# Redesigning a minibinder for ribosomal protein S6

The target is 30S ribosomal protein S6 from Fungi incertae sedis.

Target sequence: MPFYELVCISRARLSEPNLADLLRKTATQVMERGGVVRGFENMGEQALPYRMKRHQTYHSEGRYWLMHFDANPNTLTTMDAKLRVDPRVIRHTFIKLGSKLEDVVARPDKT

Starting binder sequence: MTELEQKVRNSTIYWIRKMVKSGGKLSKKEERRKEAHEKRVAKKYGISLEELKRIVKKLVKLYQ

All structures and binding outcomes here are predictions from modeled complexes, not measurements.

## Design 1: K21->R + Y63->W

Problem: The starting binder has no reliable pose, so its K21 (helix 1) and Y63 (helix 3) have no assignable partners. What does K21->R + Y63->W do?

Solution: It underperforms the start in silico and is dropped. The pose remains uncertain, so contacts cannot explain why.

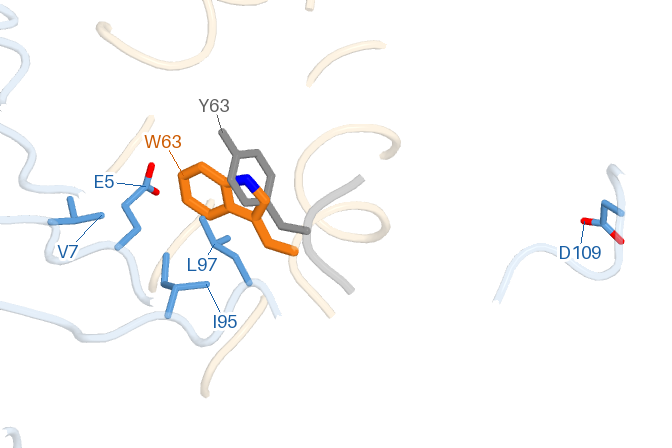
Y63->W near target E5, I95 and L97, with the old side chain gray, the new one orange and target residues blue. Here and below, any dashes link polar atoms that lie close in one sampled model; a bond that most other predictions lack is treated as absent in the text.

## Design 2: K21->E + L62->F

Problem: Binder L62, in helix 3, also lacks known partners. How does K21->E + L62->F compare with the start?

Solution: Predicted binding is about the same, so the start stays. F62 rests against target K100, L101, V104 and V105, and E21 grazes target T93, without evident benefit.

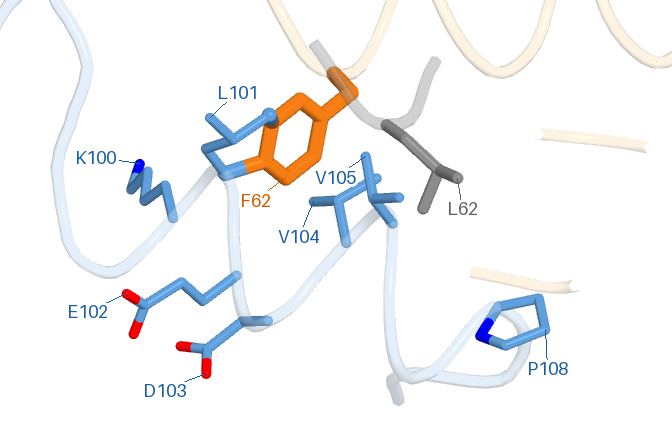
L62->F beside target K100, L101, V104 and V105.

## Design 3: W15->F

Problem: Binder W15, in helix 1, has no dependable contacts either. What follows from the smaller ring of W15->F?

Solution: The design is predicted to bind better and becomes the best so far. A pose emerges, with F15 against target P49. Phenylalanine may fit this loop proline more easily than bulky tryptophan.

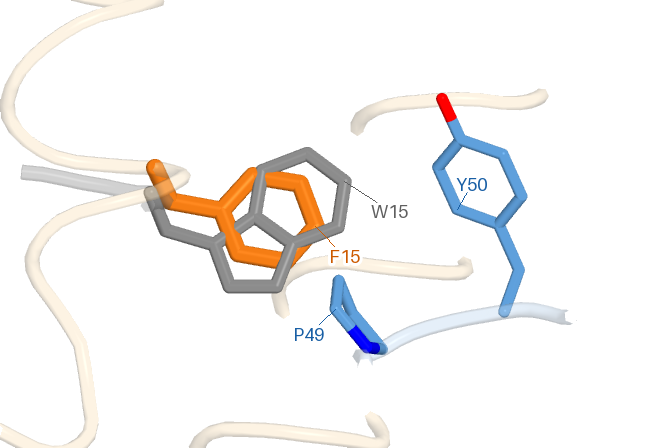
W15->F beside target P49 and Y50.

## Design 4: R33->K + R54->K

Problem: Binder R33 (helix 2) lies against target Y50, while R54 (helix 3) has no lasting partner. How does R33->K + R54->K fare?

Solution: It underperforms in silico and is discarded. The pose becomes uncertain. Arginine's flat end may suit the tyrosine ring better than lysine does, though either substitution could be responsible.

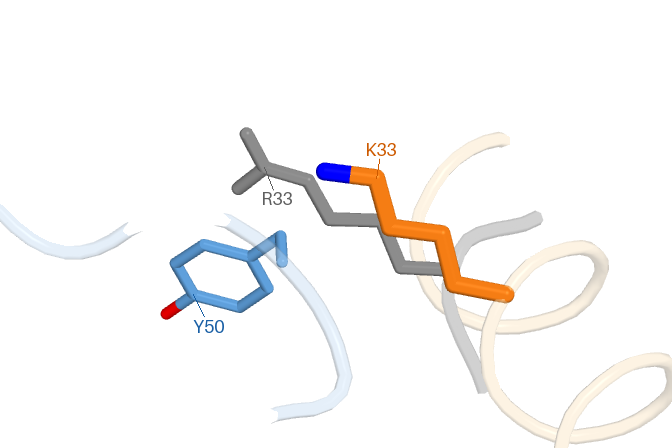
R33->K beside target Y50.

## Design 5: Y14->W + R33->W

Problem: Binder Y14 (helix 1) contacts target P49, Y50 and M52 and hydrogen-bonds to Y50, which R33 also touches. What about Y14->W + R33->W?

Solution: The prediction hardly changes, and neither substitution is kept. W33 still meets target Y50, while W14 contacts target I9, M52, Y64 and R91 through T93. Binder R40 gains a hydrogen bond to the target's P49 backbone, but binder Y63 loses target E5, I95 and L97. Gains and losses may cancel.

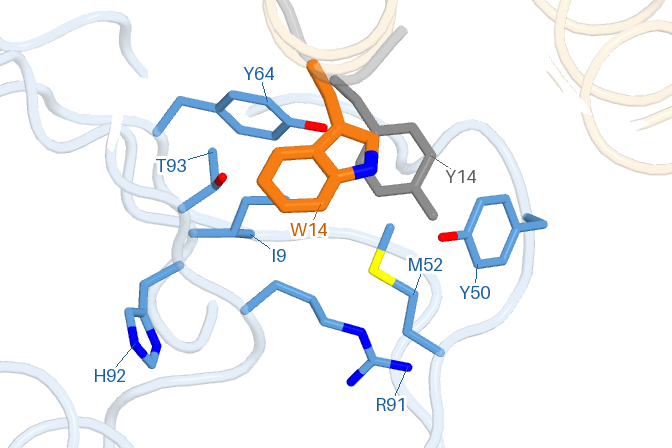
Y14->W among target I9, Y50, M52, Y64 and T93.

## Design 6: Q6->K + R17->H

Problem: In helix 1, binder Q6 has no persistent contact, and R17 leans on target T93 and I95. What does Q6->K + R17->H bring?

Solution: It is predicted to bind far more tightly and becomes the best design so far. H17 hydrogen-bonds to target E5 and T93 and nestles against both, plus V7 and I95. K6 only brushes target E41, and binder R40 bonds to the target's P49 backbone. A compact polar ring plausibly suits these partly polar strands, although the pairing prevents crediting H17 alone.

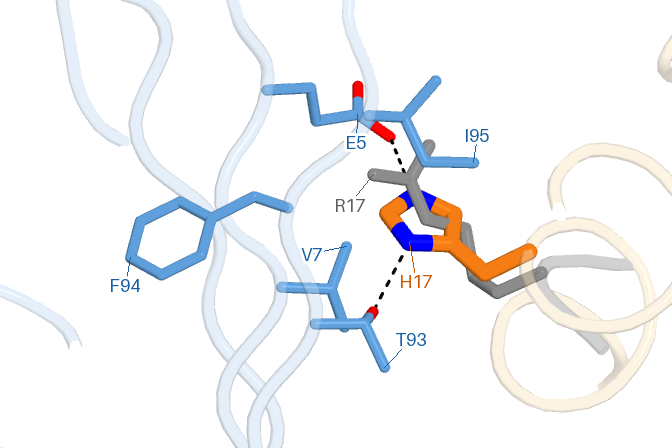
R17->H beside target E5, V7, T93 and I95.

## Design 7: N10->L + S11->T

Problem: In helix 1, binder N10 rests on target M43, and S11 skims target Q46. How does N10->L + S11->T compare?

Solution: Predicted binding is worse, so both are dropped. These contacts persist, and binder R9 gains a salt bridge to target E5, leaving the decline unexplained.

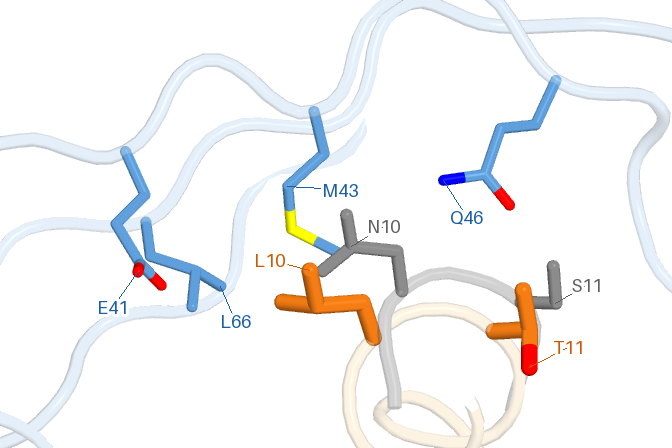
N10->L + S11->T near target M43 and Q46.

## Design 8: Q64->N

Problem: The binder's terminal Q64 grazes target G98. What happens when Q64->N shortens it?

Solution: The two designs are about level in silico, and Q64 stays. N64 brushes target K100 instead, probably exchanging one marginal contact for another.

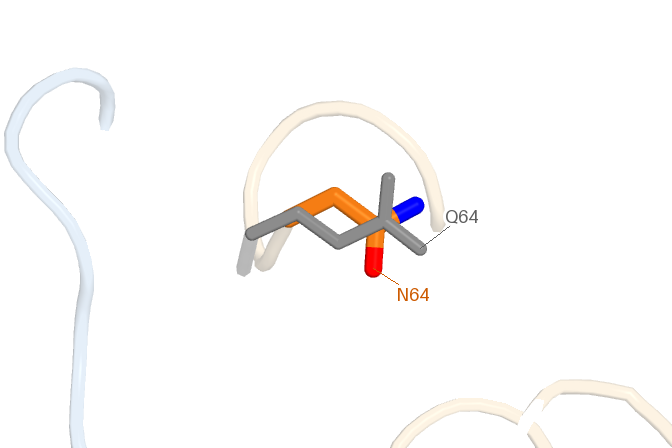
Q64->N, with no target residue close enough to draw.

## Design 9: H17->W + K21->Y

Problem: Binder H17 bonds to target E5 and T93, while K21 hydrogen-bonds to the target's F94 backbone and lies along I95. What does H17->W + K21->Y do?

Solution: It is predicted to bind far more weakly and is rejected. No reliable pose remains. The larger rings may crowd the strands and disrupt those bonds.

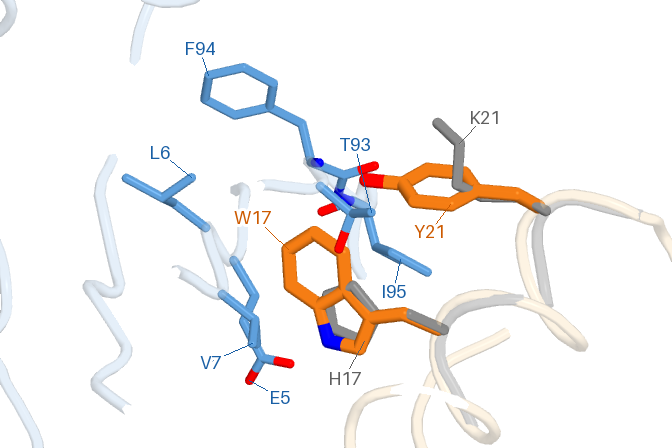
H17->W + K21->Y, laid onto the earlier pose, near target E5, T93, F94 and I95.

## Design 10: K6->T + Y63->W

Problem: Binder K6 brushes target E41. Binder Y63 hydrogen-bonds to target E5 and sits against E5, L97 and L101. How does K6->T + Y63->W fare?

Solution: It underperforms by a wide margin in silico and is dropped. T6 has no steady partner, and W63 keeps E5 but loses both leucines. That lost hydrophobic contact may matter, although Y63->W is never tested alone.

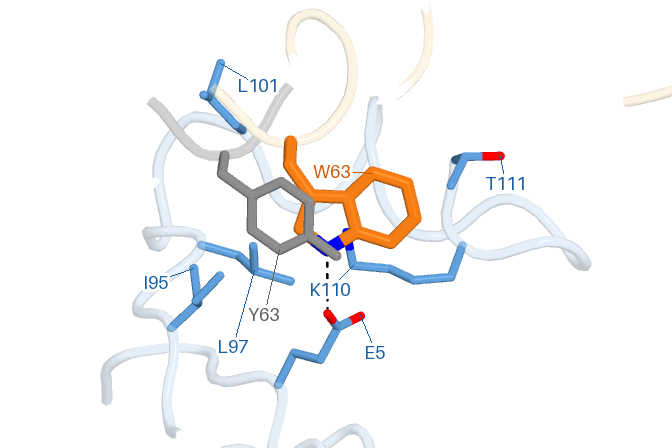
Y63->W near target E5, L97 and L101.

## Design 11: R9->K

Problem: Binder R9, in helix 1, forms a salt bridge with target E41. What is the effect of R9->K?

Solution: Predicted binding is essentially unchanged, and R9 stays. K9 makes the same bridge, suggesting that either long, positive side chain serves.

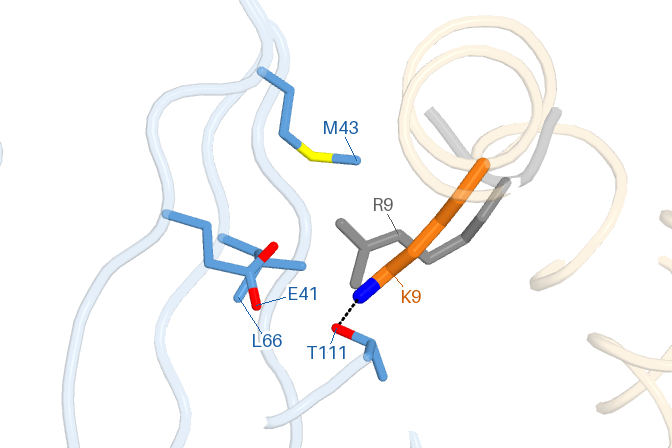
R9->K beside target E41 and M43.

## Design 12: H17->F

Problem: Binder H17 touches target E5, V7, T93 and I95, hydrogen-bonding to E5 and T93. What does the single substitution H17->F show?

Solution: The design is predicted to bind far worse, so H17 stays. F17 touches the same residues, and binder K21 adds contact with target T93, but both hydrogen bonds vanish. Filling the site appears insufficient without histidine's ring nitrogens.

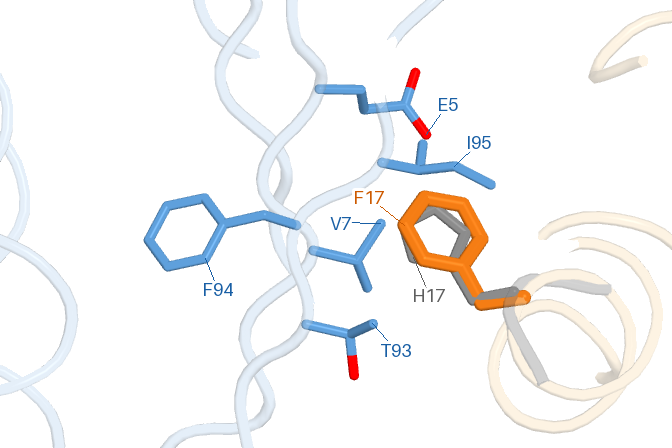
H17->F beside target E5, V7, T93 and I95.

## Design 13: Y45->H + E50->K

Problem: Neither binder Y45 (helix 2) nor E50 (helix 3) steadily touches the target. What comes of Y45->H + E50->K?

Solution: It outperforms the best design so far in silico and replaces it. Neither new residue makes a lasting target contact, so contacts do not explain the gain. An effect on the binder's fold or overall charge is possible.

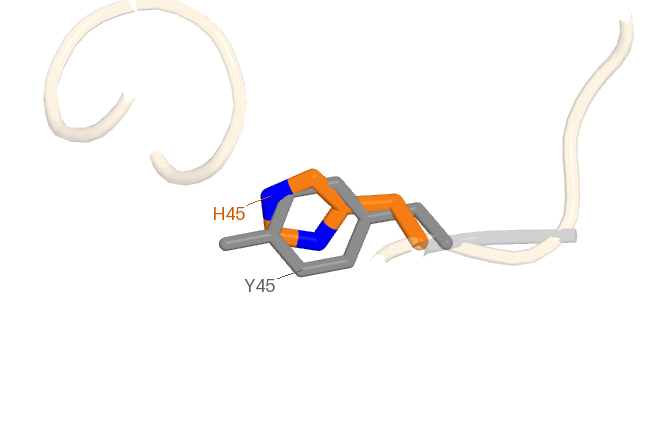
Y45->H, with no target residue close enough to draw.

## Design 14: K21->V + H37->I

Problem: Binder K21 engages the target's F94 backbone and I95, and binder H37 (helix 2) rests on target P49. How does K21->V + H37->I compare?

Solution: Predicted binding is much weaker, and both are discarded. V21 only grazes I95, and I37 loses P49. Hydrogen bonds from binder H17 to target T93 and binder R40 to target P49 also disappear. Binder Y14 now touches target R91, but binder K18 approaches that like charge. These branched replacements may loosen both contact patches.

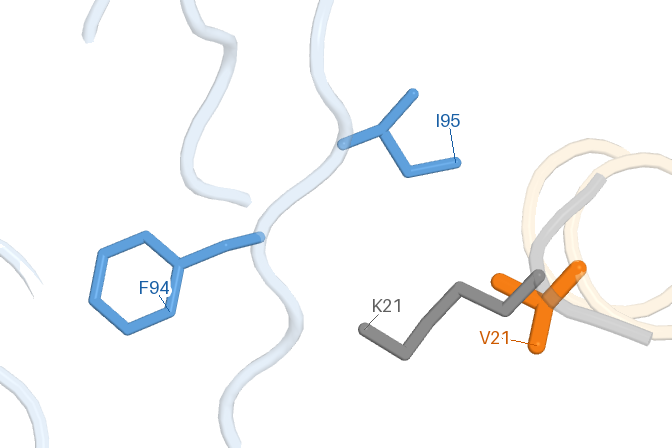
K21->V beside target F94 and I95.

## Design 15: R9->Y

Problem: Binder R9 pairs with target E41. What happens with the aromatic substitution R9->Y?

Solution: The design is predicted to bind far more weakly, so R9 remains. Y9 hydrogen-bonds to target E5, and the salt bridge is gone. Since lysine is tolerated, positive charge seems to be what counts.

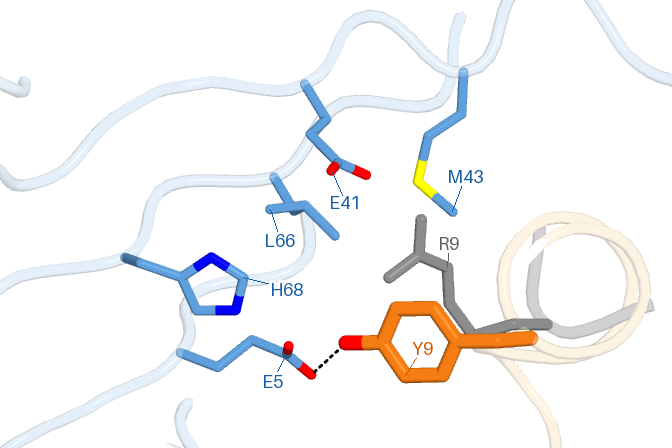
R9->Y near target E5, E41 and M43.

## Design 16: R9->H + K21->S

Problem: Binder R9 reaches target E41, and K21 reaches the target's F94 backbone and I95. What does R9->H + K21->S do?

Solution: It underperforms heavily in silico and is set aside. H9 merely brushes target M43, S21 skims target F94 and I95, and binder H17 packs less against target T93. Both replacements probably lack the reach for the original bonds, and histidine is mostly uncharged.

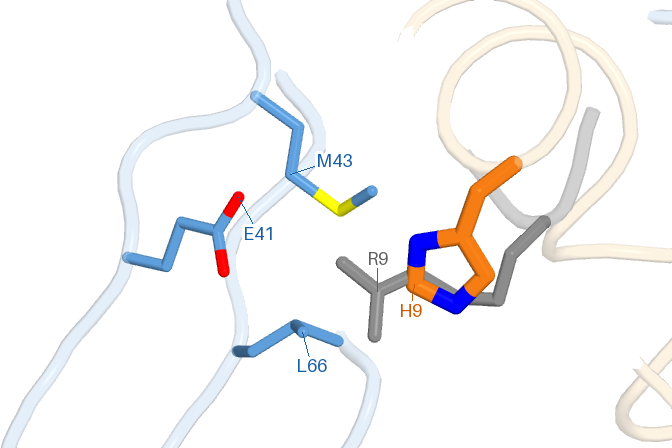
R9->H near target E41, M43 and L66.

## Design 17: F15->R + Y63->R

Problem: Binder F15 lies on target P49, and Y63 spans target E5, L97 and L101. How does F15->R + Y63->R fare?

Solution: It is predicted to bind much worse and is dropped. R63 forms a salt bridge with E5 but loses the leucines, while R15 only grazes target P49 and Y50. The pose shifts: binder Y14 gains target I9 and Y64, but the H17 bond to target T93 and the K21 bond to target F94 break. The new bridge apparently cannot offset these losses.

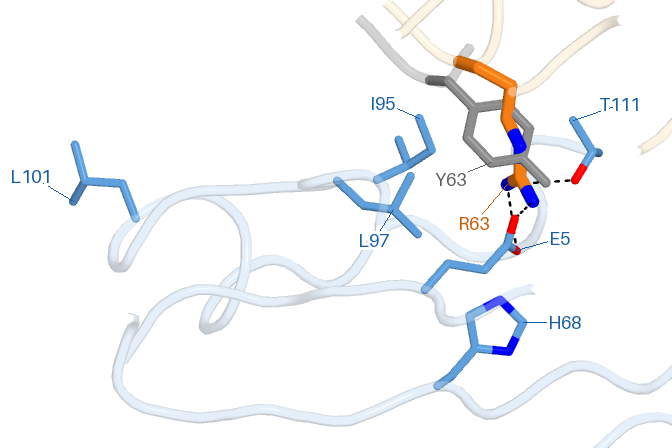
Y63->R near target E5, L97 and L101.

## The final design

Design 13 is the best overall, carrying Q6->K + W15->F + R17->H + Y45->H + E50->K. It is predicted to bind far better than the start, with a confidently modeled interface.

Final binder sequence: MTELEKKVRNSTIYFIHKMVKSGGKLSKKEERRKEAHEKRVAKKHGISLKELKRIVKKLVKLYQ

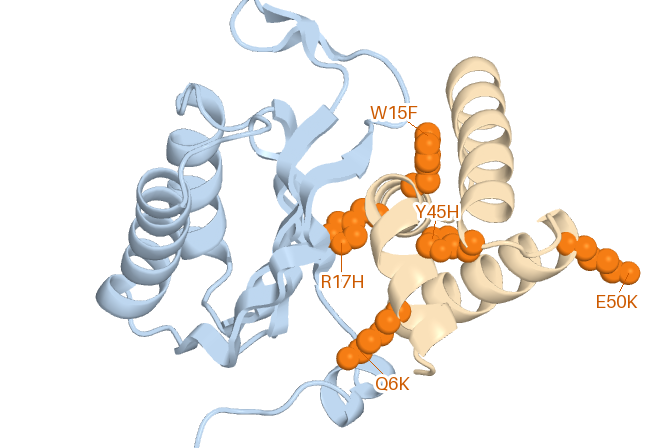
The final complex, with the target pale blue, the binder pale orange and side chains that differ from the start as orange spheres.

## What this target wants from a binder

Along the target's strands, the predictions favor precise polar contacts from helix 1: histidine at binder position 17 for E5 and T93, arginine or lysine at 9 for E41, and lysine at 21 for the F94 backbone. Binder N10 touches target M43 and bonds through its backbone to Q46. Binder I13 covers target V7, M43 and Y64, and V20 covers I95, though neither is varied here.

At the target's P49 and Y50 loop, the models favor rings and flat groups: binder Y14, F15, R33 and H37, with R40 bonding to the P49 backbone. In helix 3, binder Y63 combines a hydrogen bond to target E5 with packing on L97 and L101.

The predictions argue against phenylalanine at binder position 17, losing the charge at 9, and tryptophan at 15. Paired substitutions also caution, less conclusively, against tryptophan at 17, short side chains at 21, and tryptophan or arginine at 63.